# Refining a nanobody against an ImmA/IrrE family metallo-endopeptidase

Target, from Eubacterium callanderi: MEKYYELLDKAHDQGFRIKEKRCFKSDAEALINRNVIGLSEKLQTQAEKKCALAEELSHFDHNVGNILDMKDTKARQQEYRARKEAIFDMIEPEDLIRAFDHHVSNFFEMAEYLEVTEKFLYEALSVYKQHYGQIMMYEDYMISFDPFYVAQNFNYTPYELNE

Starting nanobody, numbered sequentially: QVQLQESGGGLVQAGSSLRLACAATGSILNNYIVGWYRQAPGKQRGMVAIILPNGVTAYADSVKGRFTISRDNAKNTVYLQMNSLKPEDTATYYCHAKEVVGGFVYPGNASYWGQGTQVTVSS

Modelled complex:
């Protein structure tokens, strides 16, 4: 799981300049112009900035051409791919398992643990569900995305449990 | 508070079938993830099958195609149909219920285990 400053370093390595606290006319959280990525002044936390920046970088990777209209089916598909890539880059299945094992008590604490917004986390679980189905098998774990749940798959260990 | 009681275990020959039942008292299981787990001597307790509140199921690879989990809400009971039993299925089988709250299951949510029922499969 990357920190915001690590994502800034990645953006810098790709040739971008990041400018924070931009006042936009729209409700956009981030905008890109040539090599400059502007982050909205409405983004108040590191988690919000991280999520917005990750989405913009994924848009660039998948979206070299112009997106002229969000009603365009091709443009909407490119936007979905970028969001999906950002989610998979920022939240791995191992992160979901660790959050569960950390004893988070609600959705807010899970988002806080993962250092993402609640909106981003909700979308992430939805994207995982769409991609893998309601249940994913990962190593020796079963992960359910709705409801969110983690159970250890049946596996052999060399140690006996006293229960 | 939920109490779980397993039944249906026993000693059978390889290739046989058994049906385990997990009957609940104290609360209705319709808002619970219910699962069967098993533990053989010298091994860690592991998932065999689970059933979500909406009826979606998952199985450990070792039992797929042979075991079927199902729920009867009217009887407040979850079943594990075990077909084509093998000696490696020998274990104590436990029923587990974990409460779902607000579409999430957190470690602190209510969790209940049954006492277990023994399944022994001879060659």
């Amino acid at each position: 799981m990357e920190k915001y400053y690590e994502l800034l370093d990645k953006a810098h390595d790709q040739g971008f300049r990041i400018k924070e606290k931009r006042c936009f006319k729209s409700d956009a959280e981030a905008l890109i112009n040539r090599n400059v990525i502007g982050l909205s002044e409405k983004l108040q936390t590191q988690a919000e900035k991280k999520c917005a920046l990750a989405e913009e970088l994924s848009h660039f990777d998948h979206n070299v051409g112009n997106i002229l209209d969000m009603k365009d089916t091709k443009a909407r598909q490119q936007e979905y791919r970028a969001r999906k890539e950002a989610i998979f880059d920022m939240i791995e299945p191992e992160d979901l398992i660790r959050a569960f094992d950390h004893h988070v008590s609600n959705f807010f604490e899970m988002a806080e643990y993962l250092e993402v917004t609640e909106k981003f986390l909700y979308e992430a679980l939805s994207v995982y569900k769409q991609h893998y189905g309601q249940i994913m098998m990962y190593e020796d774990y079963m992960i359910s995305f709705d409801p969110f749940y983690v159970a250890q798959n049946f596996n052999y260990t060399p140690y006996e449990l006293n229960e | 508070q939920v109490q779980l009681q397993e039944s249906g275990g026993g000693l059978v020959q390889a290739g046989s079938s058994l049906r385990l039942a997990c009957a609940a008292t104290g609360s209705i299981l319709n808002n619970y993830i219910v699962g069967w787990y098993r533990q053989a001597p010298g091994k860690q307790r592991g998932m065999v099958a689970i059933i979500l509140p909406n009826g979606v199921t998952a199985y450990a690879d070792s039992v797929k195609g042979r075991f079927t989990i199902s729920r009867d809400n009217a009887k407040n009971t979850v079943y594990l149909q075990m077909n084509s039993l093998k000696p490696e299925d020998t274990a104590t089988y436990y029923c587990h219920a974990k409460e779902v709250v607000g579409g999430f299951v957190y470690p602190g949510n209510a969790s209940y285990w049954g006492q277990g029922t023994q399944v022994t499969v001879s060659s």

All structures and binding effects here are computed, not measured.

## Round 1

Problem: Suppose the binder carries Tyr59→Ile/Gly103→Leu. Is it predicted to bind more poorly?

Solution: No, about as well, so the starting design remains the incumbent. In CDR2, position 59 loses a marginal contact with target Met137. In CDR3, Gly103 forms a backbone hydrogen bond with target Phe148. Leucine bonds to target Val150 instead and lies against Ser105, Asn106, Met110 and Phe148, but in a different pose, so these contacts are not simple additions.

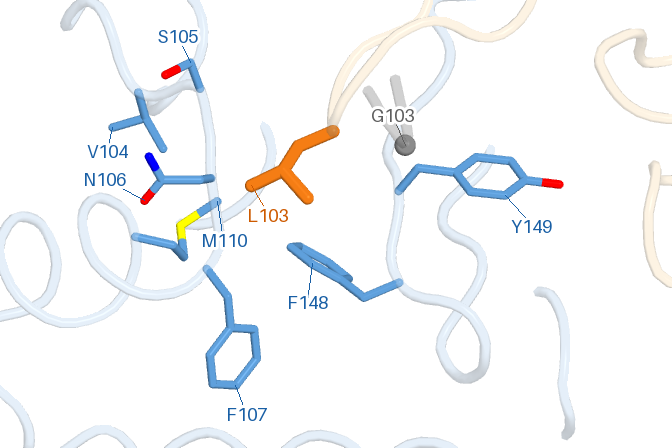
Gly103→Leu near target Met110 and Phe148, with the old binder laid onto the new pose (old side chain gray, new orange, target residues blue). Here and below, any dashes link polar atoms that lie close in one sampled model; the text goes by what most predictions agree on, which may be fewer bonds.

## Round 2

Problem: Is any binding benefit predicted from Leu52→Asn/Asn54→Leu in CDR2?

Solution: None; the pair is a liability. In the incumbent, Leu52 rests on target Gln134 and Ile135, and Asn54 hydrogen-bonds to Gln134. The variant has no reliable pose. Leucine's side chain cannot make that bond, which may explain the decline.

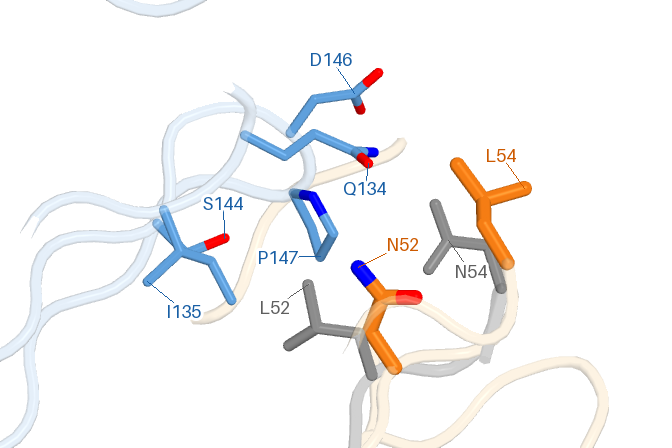
Leu52→Asn/Asn54→Leu near target Gln134 and Ile135.

## Round 3

Problem: Should I expect Leu52→Ser/Pro107→Met to boost binding?

Solution: No, expect a decline. No convincing complex emerges. Serine is much shorter than leucine, and methionine replaces the rigid CDR3 proline that sits against target Phe100 and His103. Either could be responsible.

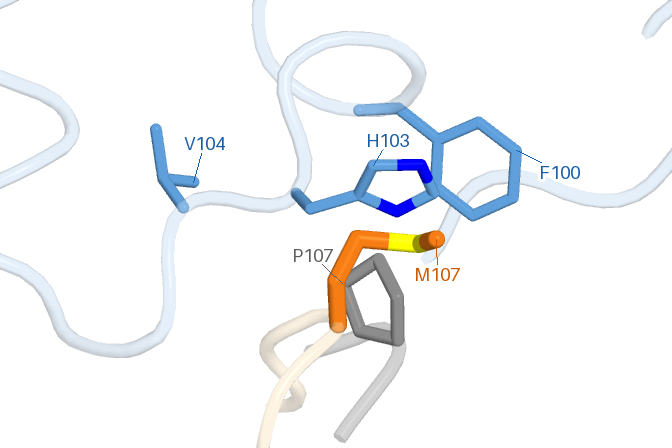
Pro107→Met near target Phe100 and His103.

## Round 4

Problem: Is the Thr57→Asn/Val100→His variant predicted to bind less well than the incumbent?

Solution: No, just as well, and the incumbent stays. Either residue at CDR2 position 57 only grazes target Ile135, and either at CDR3 position 100 touches target Pro147. Contacts gained elsewhere, including binder Pro53 against target Pro147, bring no clear advantage.

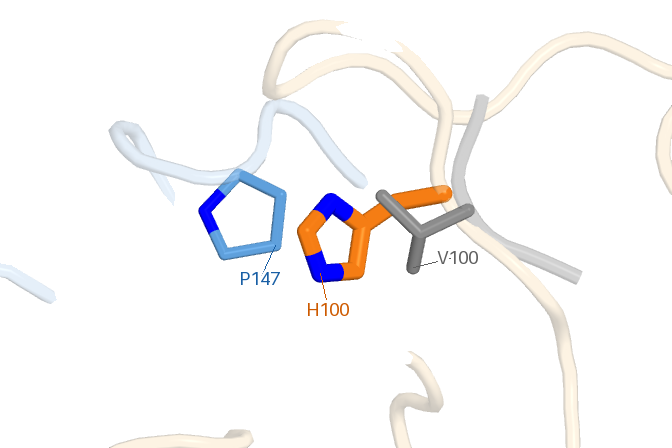
Val100→His beside target Pro147.

## Round 5

Problem: Suppose Leu52→Lys/Pro107→His is present. Is poorer binding predicted?

Solution: Yes, poorer, and the binder cannot be placed with confidence. Lysine brings a charge where leucine meets target Ile135, and histidine removes proline's backbone constraint. Both are plausible costs.

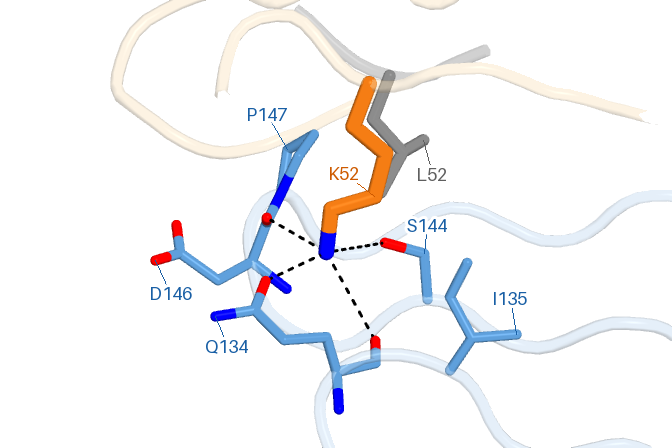
Leu52→Lys near target Gln134, Ile135 and Asp146.

## Round 6

Problem: Any predicted benefit from Leu52→Val/Val56→Leu?

Solution: None; it counts against binding, and the pose is uncertain. Both original CDR2 residues touch target Gln134. The replacements stay hydrophobic, which suggests that shape matters here too.

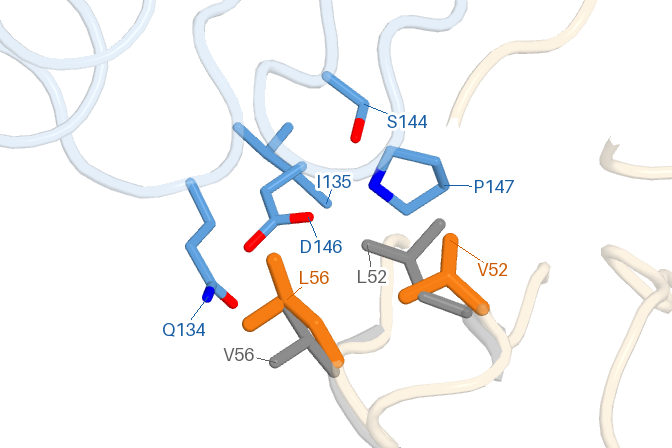
Leu52→Val/Val56→Leu near target Gln134 and Ile135.

## Round 7

Problem: Should I expect a boost from Leu52→Tyr/Asn54→Asp?

Solution: No, expect weaker binding, with no dependable pose. Tyrosine may crowd the space beside target Gln134 and Ile135, while aspartate puts a negative charge in the neighborhood of target Asp146.

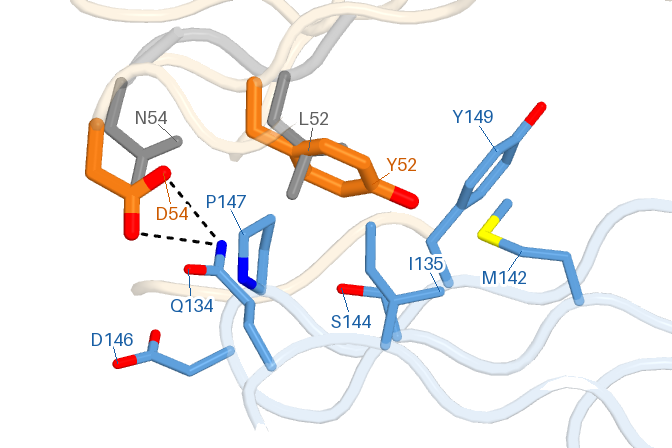
Leu52→Tyr/Asn54→Asp near target Gln134, Ile135 and Asp146.

## Round 8

Problem: Does the Ile33→Val/Val56→Thr variant bind less well in the prediction?

Solution: No, about equally, so neither replacement is kept here. In CDR1, the shorter Val33 retains target Tyr149 but lets go of Pro147, which binder Pro53 now touches. Thr56, shaped like valine but bearing a hydroxyl, adds a hydrogen bond to target Gln134 and a contact with Ile135. Gains and losses may cancel.

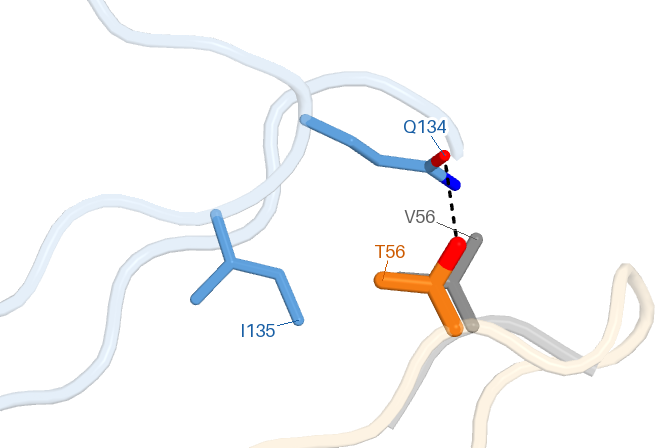
Val56→Thr beside target Gln134 and Ile135.

## Round 9

Problem: Suppose the binder has Asn30→Ser/Ser111→Asp. Does predicted binding suffer?

Solution: No, it is about as good as before, and the incumbent stands. Neither position 30 in CDR1 nor position 111 in CDR3 makes lasting contact with the target, before or after.

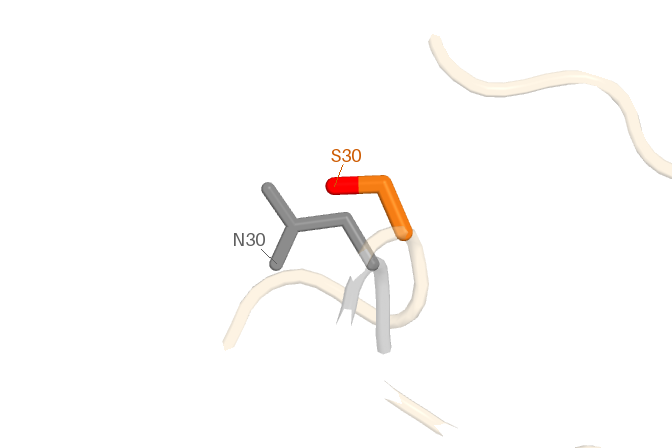
Asn30→Ser, with no target residue close enough to draw.

## Round 10

Problem: Any binding benefit from Ile33→Val/Thr57→Ala?

Solution: Yes, a predicted benefit, and this becomes the incumbent. Val33 again keeps target Tyr149 while binder Pro53 takes over Pro147. Ala57, like threonine, only brushes target Ile135. In the framework, Gln44 gains target Tyr156, and Met47 loses a backbone hydrogen bond to target Gln152. These contacts do not clearly explain the gain, especially as Val33 also appears in the neutral round 8.

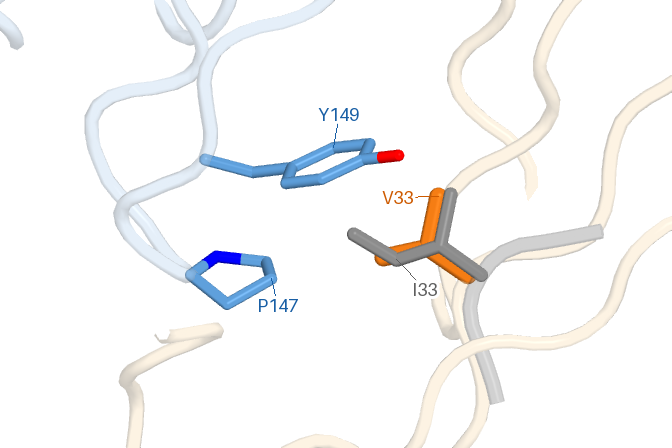
Ile33→Val beside target Pro147 and Tyr149.

## Round 11

Problem: Should I expect Val56→Ala/Gly103→Ser to strengthen binding?

Solution: No, expect no change; the incumbent remains. Ala56 gives up most of valine's contact with target Gln134 and Ile135. Ser103 preserves the hydrogen bond to target Phe148, which uses the backbone and so need not depend on glycine.

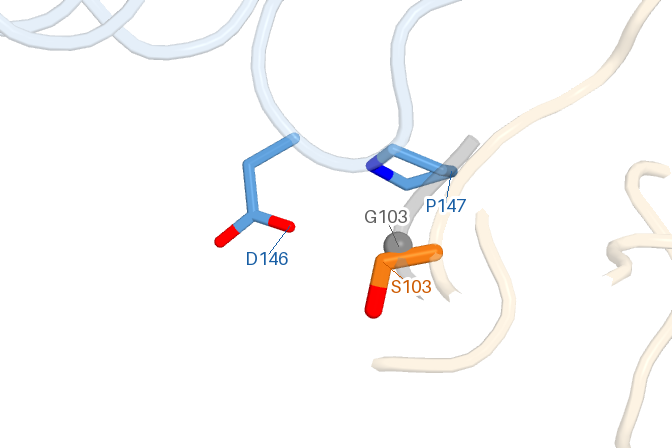
Gly103→Ser near target Asp146 and Pro147.

## Round 12

Problem: Is the Leu52→Ile/Tyr106→Arg variant predicted to bind less well?

Solution: Yes, less well, and in a different pose. Ile52 touches target Pro147 and Tyr149 but loses Gln134, Ile135 and Ser144. In CDR3, Tyr106 lies along target Val104, Ser105 and Asn106 and hydrogen-bonds to the Phe107 backbone. Arginine instead leans on target Phe100 and bonds to the backbones of Phe100 and Val104. A flexible, charged chain may suit this patch less than a ring, though Ile52 could share the blame.

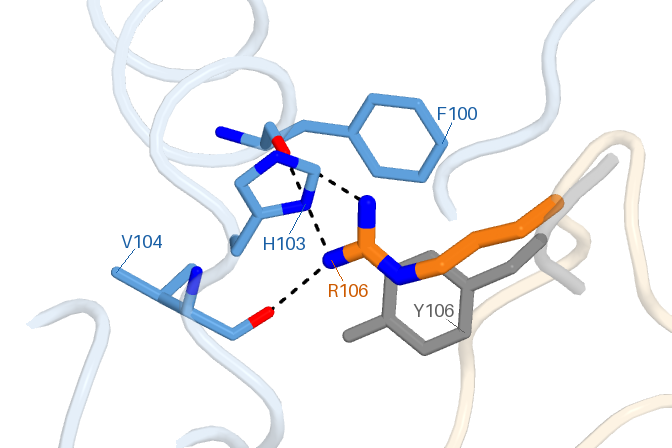
Tyr106→Arg near target Phe100 and Val104, with the old binder laid onto the new pose.

## Round 13

Problem: Suppose Asn54→Lys/Val105→Met is present. Is the design expected to be a poorer binder?

Solution: Yes, far poorer, with no trustworthy pose. The replacements disturb Asn54, which bonds to target Gln134, and CDR3's Val105, which touches target Pro147 and Tyr149 and pairs with the Phe148 backbone. Valine favors extended backbones, so methionine may weaken that pairing, but the two effects cannot be separated.

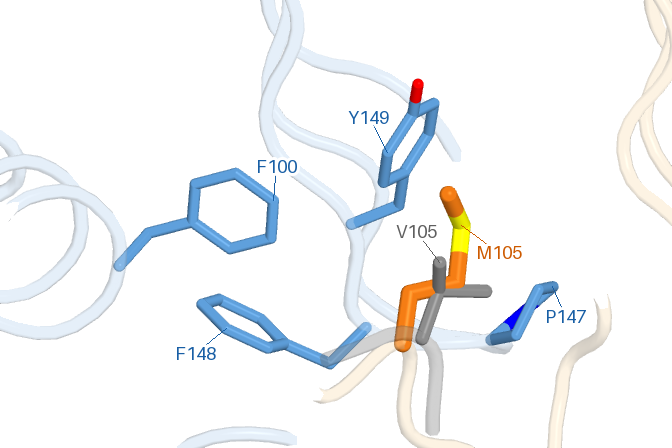
Val105→Met near target Pro147, Phe148 and Tyr149, with the variant laid onto the earlier design's pose.

## Round 14

Problem: Is there any benefit to binding from Leu52→Asn/Ser111→Asp?

Solution: Yes, one is predicted, and both carry forward. Asn52 leaves target Gln134 and Ile135, hydrogen-bonds to Ser144 and Tyr149, and nestles against Pro147 and Tyr149. Binder Ala58 gains target Met142, while Gln44 loses target Tyr156. Asp111 stays clear of the target, so an amide pairing with hydroxyls is the likelier, though unproven, explanation. The decline with Asn52 in round 2 may reflect the loss of Asn54 or the earlier background.

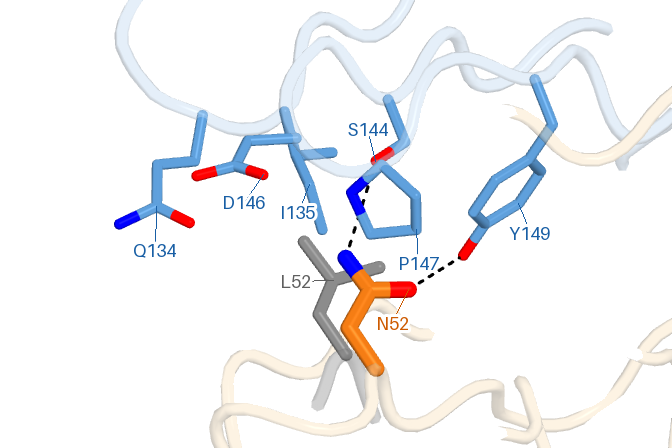
Leu52→Asn beside target Ser144, Pro147 and Tyr149.

## Round 15

Problem: Should I expect Val56→Thr/Tyr106→Phe to boost binding?

Solution: Yes, a boost is likely, and the variant becomes the incumbent. Thr56 hydrogen-bonds to target Gln134 while keeping Ile135. Phe106 gives up tyrosine's hydrogen bond but retains target Val104, Ser105 and Asn106 and now packs against Phe100, Phe107 and Met110. Dropping the hydroxyl may seat the ring better among these hydrophobic residues, although Thr56 may also contribute.

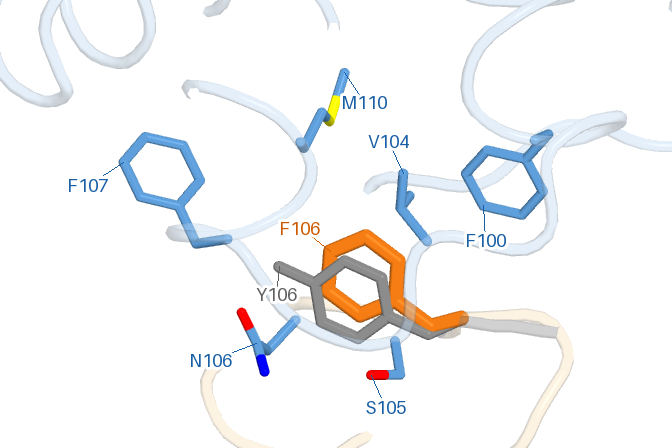
Tyr106→Phe among target Phe100, Val104, Phe107 and Met110.

## Round 16

Problem: Is the Asn52→Leu/Asn54→Asp variant modelled to bind less well than the incumbent?

Solution: Yes, less well. Leu52 returns to target Gln134 and Ile135, forfeiting the bonds to Ser144 and Tyr149. Binder Ala58 loses target Met142, and Phe106 trades target Phe100 for Phe148. Asp54 still bonds to target Gln134. The result fits a preference for Asn52, but aspartate's charge could also hurt.

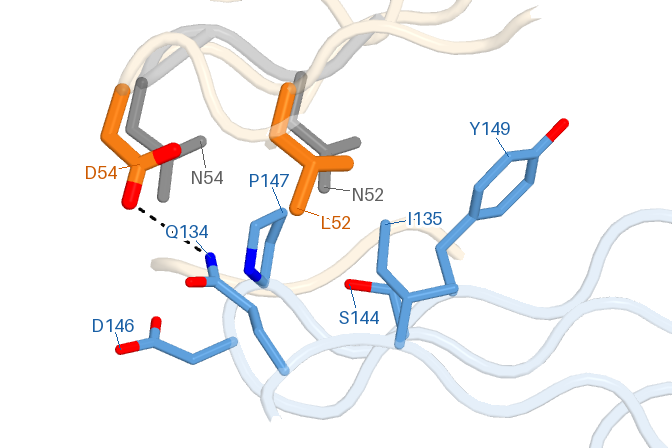
Asn52→Leu/Asn54→Asp near target Gln134, Ser144 and Tyr149.

## Round 17

Problem: Suppose the binder carries Ile50→Thr/Asn54→Asp. Is poorer binding predicted?

Solution: Yes, much poorer. In CDR2, Ile50 lightly touches target Met142, Tyr149 and Ala151, whereas threonine hydrogen-bonds to Tyr149. Asp54 keeps the bond to target Gln134, and framework Arg38 and Ala40 gain target Tyr156. The contacts alone do not explain so large a drop; lost hydrophobic bulk or the added charge may be responsible.

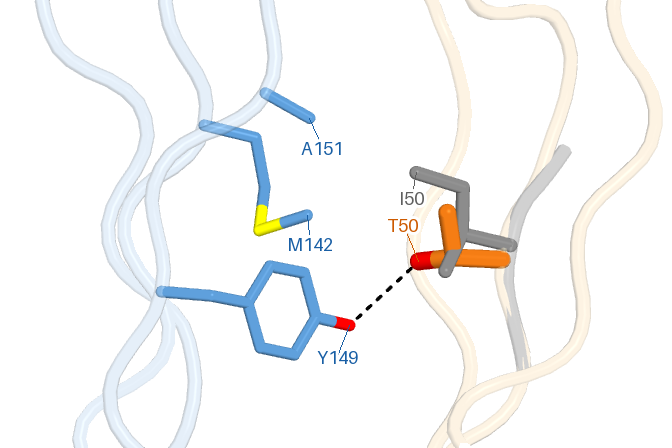
Ile50→Thr near target Met142, Tyr149 and Ala151.

## The final design

The best design, from round 15, carries Ile33→Val/Leu52→Asn/Val56→Thr/Thr57→Ala/Tyr106→Phe/Ser111→Asp. It is predicted to bind far better than the start, with moderate confidence in its interface.

Final sequence: QVQLQESGGGLVQAGSSLRLACAATGSILNNYVVGWYRQAPGKQRGMVAIINPNGTAAYADSVKGRFTISRDNAKNTVYLQMNSLKPEDTATYYCHAKEVVGGFVFPGNADYWGQGTQVTVSS

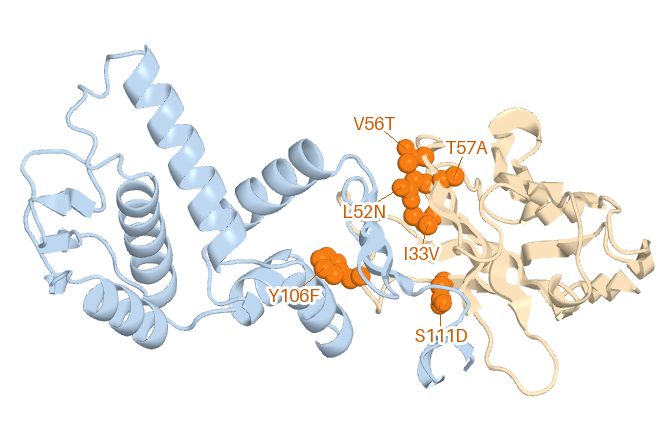
The final complex, with the target pale blue, the binder pale orange and side chains that differ from the start as orange spheres.

## What this target wants

In CDR3, the predictions favor hydrophobic rings: binder Phe104 against target Phe107, Leu125 and Phe148; binder Phe106 against target Phe100, Phe107 and Met110; and binder Pro107 against target Phe100 and His103. Binder Gly103 and Val105 pair with the target Phe148 backbone, and serine appears tolerated at 103.

In CDR2, they favor compact, neutral hydrogen-bonding side chains: Asn52 for target Ser144 and Tyr149, and Asn54 and Thr56 for target Gln134. Binder Val33 and Pro53 supply nonpolar contact with target Tyr149 and Pro147, respectively.

Replacements always come in pairs here, so the cautions are provisional. The predictions disfavor replacing binder Asn54, Pro107, Val105 or Ile50, putting arginine at 106, and using serine, lysine, valine, tyrosine or isoleucine at 52.